Fitting a helical minibinder to a Lentisphaera protein

How can a small helical protein hold on to a surface that mixes charged and greasy side chains? Nonpolar groups gain from being covered, while charges pay for leaving water unless they meet a suitable partner. That is the problem posed by this site on a copper amine oxidase-like N-terminal domain-containing protein from Lentisphaera. All structures and binding effects described here are computed, and none is measured.

Target sequence: MRKNILIFALLSALSFSCINTPANLKNEEGQYVARNGKVIVHLDKQATDLFYPSLKYLADDLGAQITYSSKTKLAMQGKLDKGYEVSIELEQKLKSVCEVRVYSSRHKKPNDILSNQVISELLPLLQ

Starting binder, 90 residues: SEEEELEEVLEEMAELLEEAEELYYRTGSEEVFELAMKVQKNYLKFKKIMRRRRRRRERGEEPDEEDDEELEEIAEEFQEALEEYKRFRQ

Predicted structure:
Amino acid sequence: MRKNILIFALLSALSFSCINTPANLKNEEGQYVARNGKVIVHLDKQATDLFYPSLKYLADDLGAQITYSSKTKLAMQGKLDKGYEVSIELEQKLKSVCEVRVYSSRHKKPNDILSNQVISELLPLLQ
Amino acid sequence: SEEEELEEVLEEMAELLEEAEELYYRTGSEEVFELAMKVQKNYLKFKKIMRRRRRRRERGEEPDEEDDEELEEIAEEFQEALEEYKRFRQ
Repeated sequence: MRKNILIFALLSALSFSCINTPANLKNEEGQYVARNGKVIVHLDKQATDLFYPSLKYLADDLGAQITYSSKTKLAMQGKLDKGYEVSIELEQKLKSVCEVRVYSSRHKKPNDILSNQVISELLPLLQ
Repeated sequence: SEEEELEEVLEEMAELLEEAEELYYRTGSEEVFELAMKVQKNYLKFKKIMRRRRRRRERGEEPDEEDDEELEEIAEEFQEALEEYKRFRQ
């Protein structure tokens, strides 16, 4: 991927997307595609209802060691082997719209592969 | 031992995953991206089954034959992914 093109496109998107940032688009295979380690999805749900199901997924299905969780901030973080880390944040954007943000890294570098895999497994459990 | 063999497979999967991830970020290849996605999925599933097997042992339960079958299937898929990756690298 060419960095210069991505940087210019990203700056343009940031200038007008502050309230209704769209979710990541699905590719032809119906998968969300992470960018810079992050996938953003919007659900017609209440963020407070999604907190514990997301935490359970991170701990039980993904098998992460939970290193942070806060129901007040609606955020959680877990560590896996081989330097992987996963963060999940939930935010009520509108009365009926919850934003789910997944960020993954490996050795502190953004990791698109893991984030894409996490969101593909998590979303069915949240709907 | 069987446990040591499974851990070795898991380590090989982790190594392939790291190499595929690096190749993807260097080249932008969609084929390498799809390969890395398959290896990541298999790696996570393999680990999940191994955790399930460990919990059964800790509870004193007998091994589940279906877990062994799933692990074998994933290992076969991994071998196929490894051969595919070698073709990308020559």

Each round alters the baseline, the best design so far, and is judged against it. Residues belong to the binder unless assigned to the target.

Round 1. Do p.Tyr25Met and p.Met37Ala together strengthen binding to the target?

Prediction: No, binding gets much weaker, and both are dropped. In the baseline, Tyr25 in helix 1 lies against target Asp112 and hydrogen bonds to its backbone, while Met37 in helix 2 covers target Ile113, Asn116 and Gln117. The variant cannot be placed reliably. Losing a hydroxyl and some nonpolar surface could explain this, but the two effects cannot be separated.

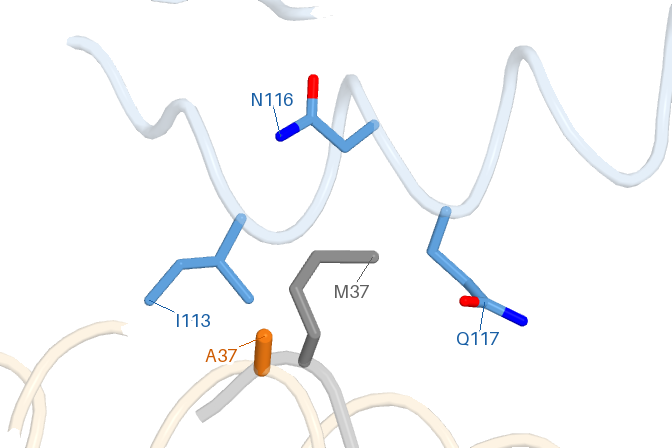
The p.Met37Ala substitution beside target Ile113, Asn116 and Gln117, with the old side chain gray, the new one orange and the target blue. Throughout, dashed lines are the polar contacts of just the one model drawn; the discussion ignores those that don't recur across predictions.

Round 2. Could you tell me whether p.Glu21Ser with p.Phe33Tyr is likely to hurt the interaction?

Prediction: Yes, it likely hurts it badly, so the baseline stays. Glu21 in helix 1 hydrogen bonds to target Tyr84 and Asn111 and forms a salt bridge with target Arg106. Both it and Phe33 in helix 2 touch target Ile113. No trustworthy arrangement emerges afterward. Serine may offer too little surface, or the tyrosine hydroxyl may suit this spot poorly.

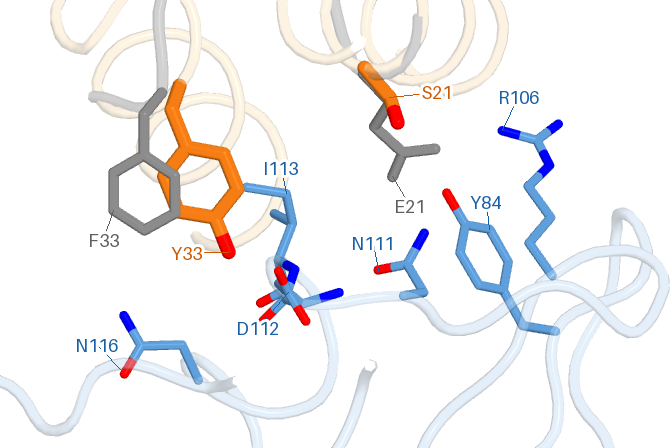
The p.Glu21Ser and p.Phe33Tyr variant laid onto the earlier pose, near target Tyr84, Arg106, Asn111 and Ile113.

Round 3. If the variant with p.Glu18Leu and p.Glu21Tyr were made, would it lose grip?

Prediction: Yes, its grip would loosen greatly, and neither is kept. These helix 1 glutamates both pair with target Arg106, and without them the binding geometry is uncertain. Removing both charges may be costly, or the tyrosine ring may crowd the site.

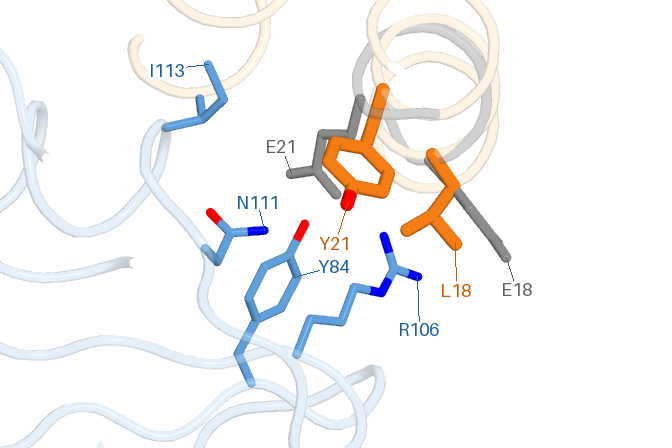
The p.Glu18Leu and p.Glu21Tyr variant laid onto the earlier pose, near target Tyr84, Arg106, Asn111 and Ile113.

Round 4. Do p.Leu10Tyr and p.Glu18Val strengthen binding?

Prediction: Yes, they do, and this variant becomes the baseline. In helix 1, Leu10 has no lasting contact, whereas Tyr10 hydrogen bonds to target Asp81. Val18 gives up the salt bridge to target Arg106 but still rests against it. The binder shifts, Glu21 also loses its bridge to that arginine, and Gln40 reaches target Leu114. Those bridges appear dispensable, though neither substitution can take the credit alone.

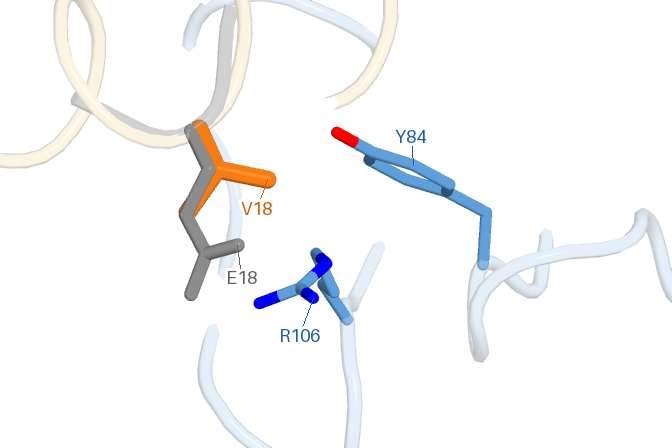
The p.Glu18Val substitution near target Tyr84 and Arg106, with the old binder laid onto the new pose.

Round 5. Is p.Leu23Met with p.Lys48His likely to hurt the interaction?

Prediction: Yes, severely, and the pair is discarded. Position 23 in helix 1 stays off the target either way. In helix 2, Lys48 forms a salt bridge with target Asp61, but the shorter, mostly neutral histidine only grazes target Asp60. Tyr25 gains a backbone hydrogen bond to target Pro110, yet Arg51 loses its bond to target Asp61 and Gln40 leaves target Leu114. The missing lysine is the likelier cause.

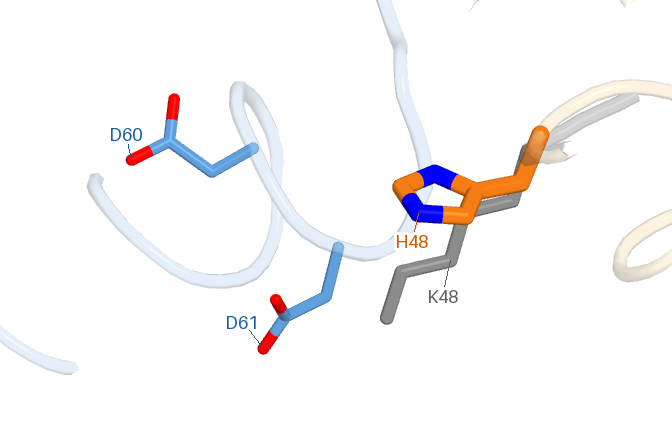
The p.Lys48His substitution beside target Asp60 and Asp61.

Round 6. Would a variant carrying p.Met37Leu and p.Lys41Val lose grip?

Prediction: Yes, its grip would loosen sharply, so the baseline holds. Met37 and Lys41, a turn apart in helix 2, both lie against target Gln117. Their replacements are shorter and branched, and the model finds no convincing fit. Valine also favors helices less than lysine does, which may contribute.

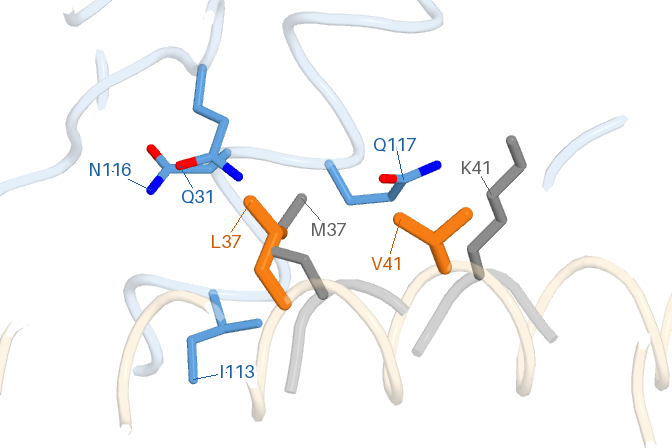
The p.Met37Leu and p.Lys41Val substitutions near target Gln31, Ile113, Asn116 and Gln117.

Round 7. Do p.Glu8Ala and p.Arg26Glu strengthen binding?

Prediction: No, binding stays about the same, and they are not adopted. Neither helix 1 position touches the target consistently, before or after, which probably explains why changing their charges matters so little.

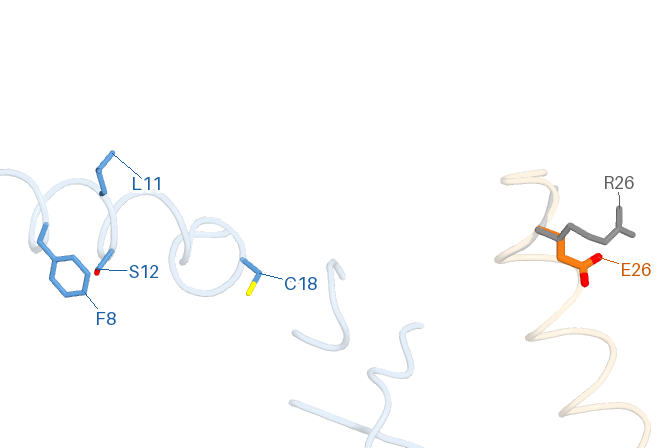
The p.Arg26Glu substitution, shown with target Phe8, Leu11, Ser12 and Cys18.

Round 8. Could you say whether p.Arg89Lys is likely to hurt the interaction?

Prediction: No, the interaction probably stays the same, as does the baseline. The swap preserves a positive charge at the end of helix 3, where neither side chain holds on to the target.

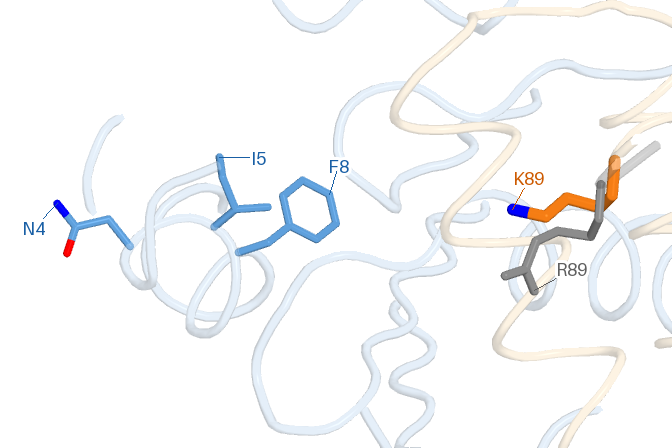
The p.Arg89Lys substitution, shown with target Asn4, Ile5 and Phe8.

Round 9. If p.Phe33Met and p.Met37Ile were introduced, would the binder lose grip?

Prediction: Yes, its grip would loosen greatly, and both are set aside. The original helix 2 residues both help cover target Ile113, and the variant has no dependable placement. The replacements are still nonpolar, so shape may be the issue: methionine lacks a flat ring, and isoleucine branches close to the backbone.

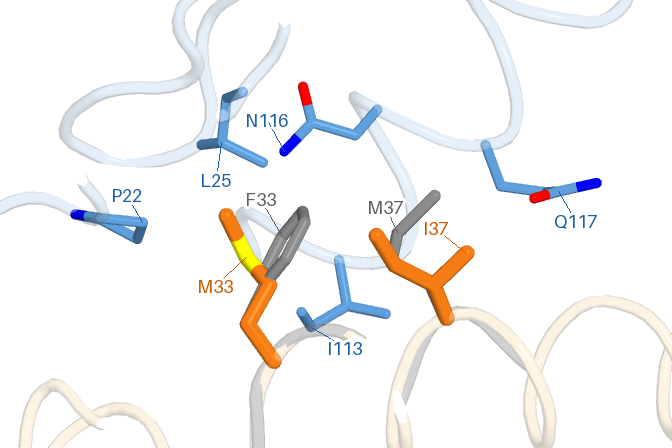
The p.Phe33Met and p.Met37Ile variant laid onto the earlier pose, near target Ile113, Asn116 and Gln117.

Round 10. Do p.Lys41Tyr and p.Lys48His strengthen binding?

Prediction: No, binding gets far weaker, and the baseline stands. These helix 2 lysines meet target Gln117 and Asp61, respectively, and without them the complex is poorly defined. His48 also features in round 5, which deepens suspicion of it and leaves the effect of Tyr41 unknown.

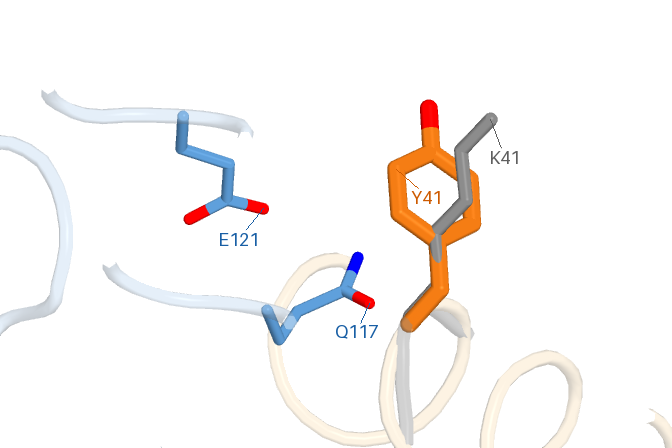
The p.Lys41Tyr substitution near target Gln117 and Glu121.

Round 11. Is p.Glu15Gly with p.Met37Leu likely to hurt the interaction?

Prediction: No, it probably stays about the same, and the pair is not carried forward. Position 15 in helix 1 has no regular partner before or after. Leu37 keeps methionine's contacts with target Ile113 and Asn116 and trades target Gln117 for Gln31. Leucine's acceptability here suggests that the trouble in round 6 comes from Val41 or from that combination.

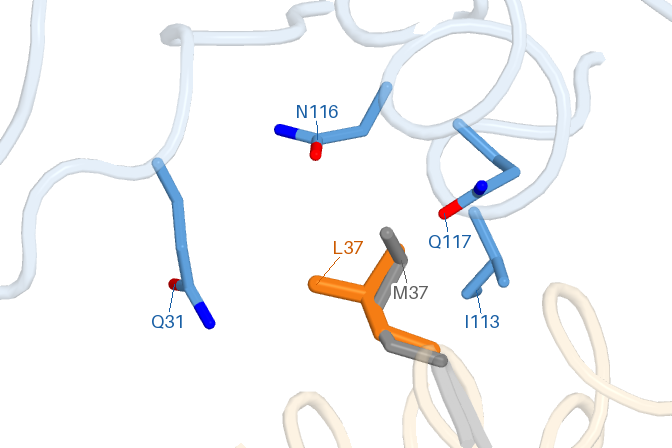
The p.Met37Leu substitution among target Gln31, Ile113, Asn116 and Gln117.

Round 12. If the p.Lys47Glu variant were made, would it lose grip?

Prediction: Yes, its grip would loosen greatly, so lysine stays. Lys47 in helix 2 forms a salt bridge with target Asp81, which glutamate would be expected to repel. Glu47 finds no partner and the binder shifts. Leu17 gains contact with target Tyr84, but Tyr43, Lys48 and Arg51 lose bonds to target Asp81, Asp61 and Asp60, respectively.

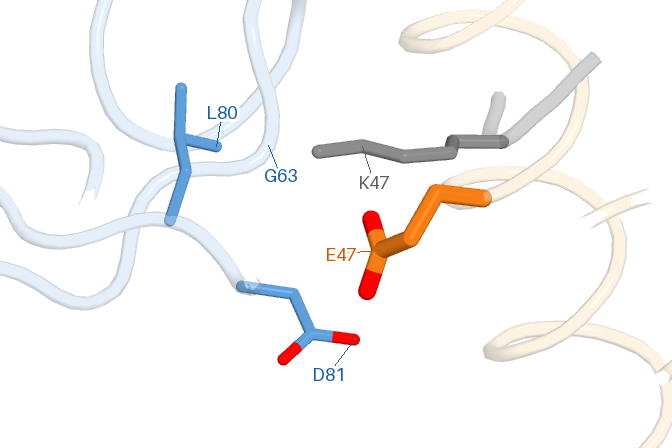
The p.Lys47Glu substitution near target Gly63, Leu80 and Asp81.

Round 13. Does p.Lys47Ser strengthen binding?

Prediction: No, binding gets weaker, though less so than with glutamate, and lysine again stays. Serine makes no lasting contact, and the same Tyr43 and Arg51 hydrogen bonds disappear, although Tyr25 gains one to the backbone of target Pro110. Together, these single substitutions suggest that losing the salt bridge is costly and that repulsion adds to the cost.

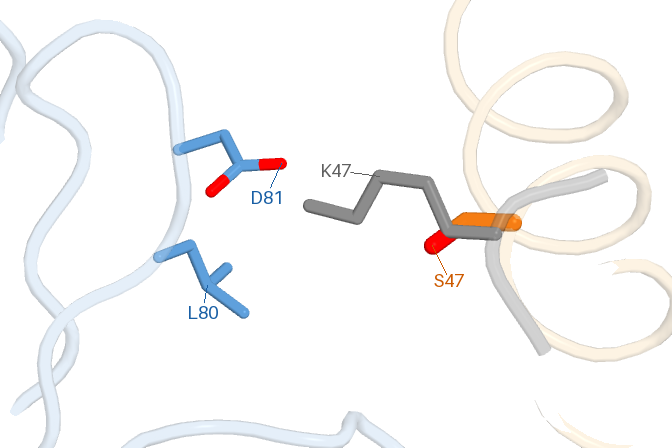
The p.Lys47Ser substitution beside target Leu80 and Asp81.

Round 14. Could you tell me whether p.Ala36Val with p.Arg51Asn is likely to hurt the interaction?

Prediction: Yes, it likely hurts it a great deal, and neither is retained. In helix 2, Ala36 sits against target Ile113, while Arg51 hydrogen bonds to the backbone of target Asp60 and Asp61 and rests on target Gly63. The variant's position is unresolved. Valine may crowd a tight spot, or asparagine may fall short of arginine's partners.

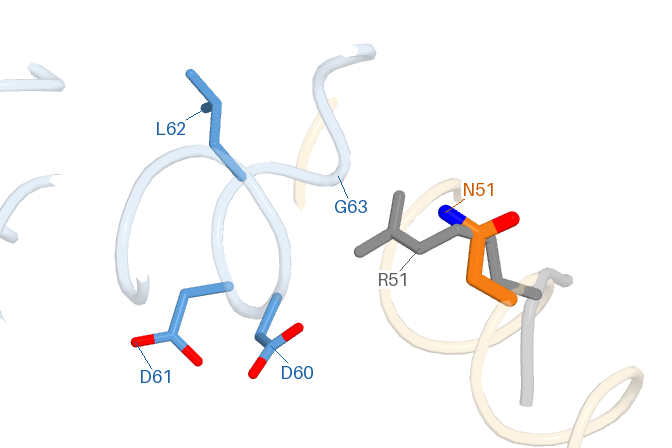
The p.Arg51Asn substitution near target Asp60, Asp61, Leu62 and Gly63.

Round 15. Would a variant with p.Met37Ser and p.Gln40Met lose grip?

Prediction: No, its grip would tighten, making it the new baseline. In helix 2, Ser37 only brushes target Ile113 and Gln117, but Met40 keeps glutamine's contacts with target Ile113, Leu114 and Gln117 and adds target Tyr84. Leu17 also meets that tyrosine. A flexible nonpolar chain plausibly suits this greasy patch better than an amide, although Met40 is not tested alone. Bulk at position 37 appears optional in this setting.

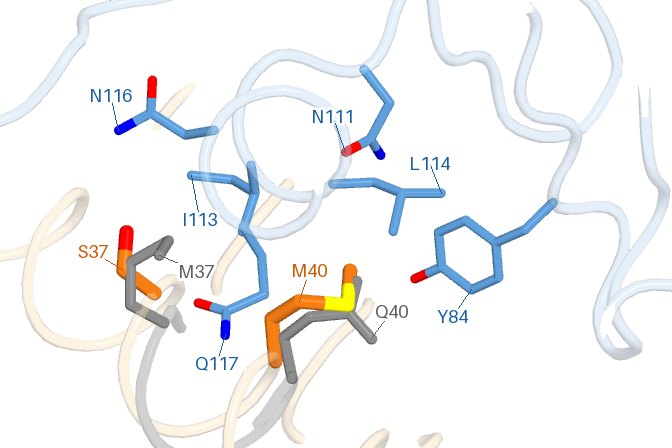
The p.Met37Ser and p.Gln40Met substitutions near target Tyr84, Ile113, Leu114 and Gln117.

Round 16. Does p.Glu21Thr strengthen binding?

Prediction: Yes, it does, and threonine joins the baseline. Glu21 hydrogen bonds to target Tyr84 and Asn111 and lies against target Tyr84 and Ile113. Thr21 retains only the isoleucine contact, and Leu17 leaves the tyrosine, so the contacts do not explain the gain. Perhaps threonine avoids partly burying a charge that has lacked its salt bridge since round 4, while offering a methyl group that serine lacks.

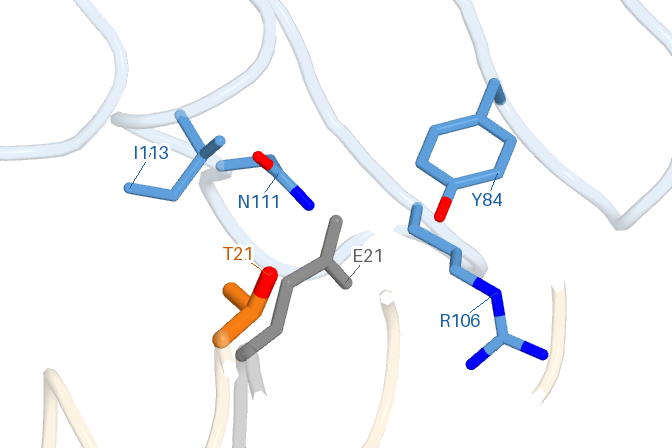
The p.Glu21Thr substitution among target Tyr84, Arg106, Asn111 and Ile113.

Round 17. Is p.Arg26Glu with p.Glu34Ala likely to hurt the interaction?

Prediction: No, the interaction probably stays the same, and the baseline is unchanged. Position 26 remains off the interface. Ala34 in helix 2 removes a negative charge near target Glu29 and makes no contact itself, suggesting that any repulsion there is mild.

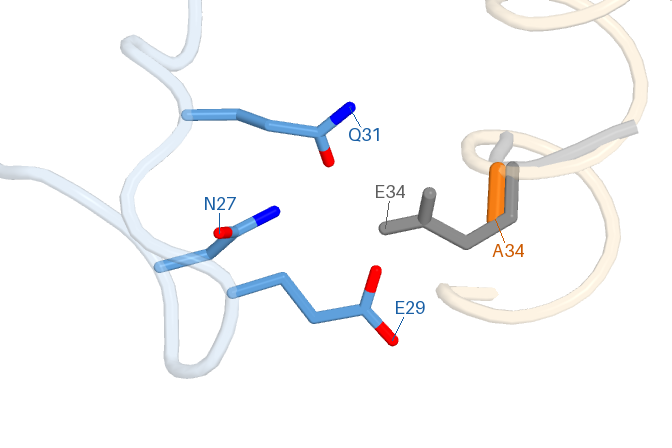
The p.Glu34Ala substitution near target Asn27, Glu29 and Gln31.

Round 18. If the p.Lys41Gln variant were made, would it lose grip?

Prediction: No, its grip would stay about the same, and Lys41 remains. Both side chains lie against target Gln117, so this helix 2 position seems not to need a charge.

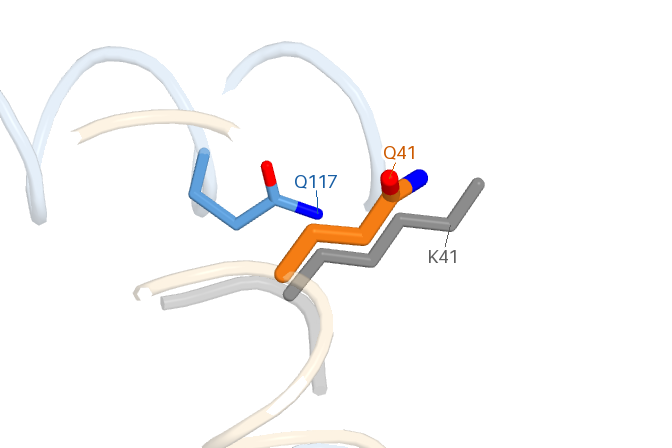
The p.Lys41Gln substitution beside target Gln117.

The best design is the round 16 baseline, carrying p.Leu10Tyr, p.Glu18Val, p.Glu21Thr, p.Met37Ser and p.Gln40Met. It is predicted to bind far better than the starting binder, with a confidently modelled interface.

Final sequence: SEEEELEEVYEEMAELLVEATELYYRTGSEEVFELASKVMKNYLKFKKIMRRRRRRRERGEEPDEEDDEELEEIAEEFQEALEEYKRFRQ

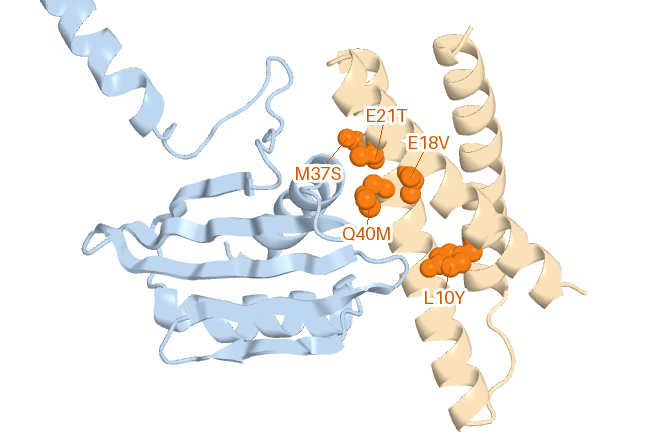
The final complex, with the target pale blue, the binder pale orange and the side chains that differ from the start as orange spheres.

What does this target want? The predictions favor uncharged cover around target Ile113, supplied by compact Thr21 and Ala36, aromatic Tyr24 and Phe33, and flexible Met40, which also reaches target Tyr84 and Leu114. Leu44 covers target Leu62, and Val18 suffices against target Arg106. Tyrosines at 10 and 43 hydrogen bond to target Asp81, and Tyr25 to target Asp112. Position 37 accepts leucine or serine in the combinations tried, and position 41 accepts lysine or glutamine.

At the acidic patch, the predictions favor long, positive side chains: Lys47 for target Asp81, Lys48 for target Asp61 and Arg51 for the nearby backbone, while Glu11 pairs with target Lys82. Above all, they argue against removing or reversing the charge at 47. On the weaker evidence of paired substitutions, they also disfavor His48, Val41 and replacing Tyr25, Phe33, Ala36 or Arg51.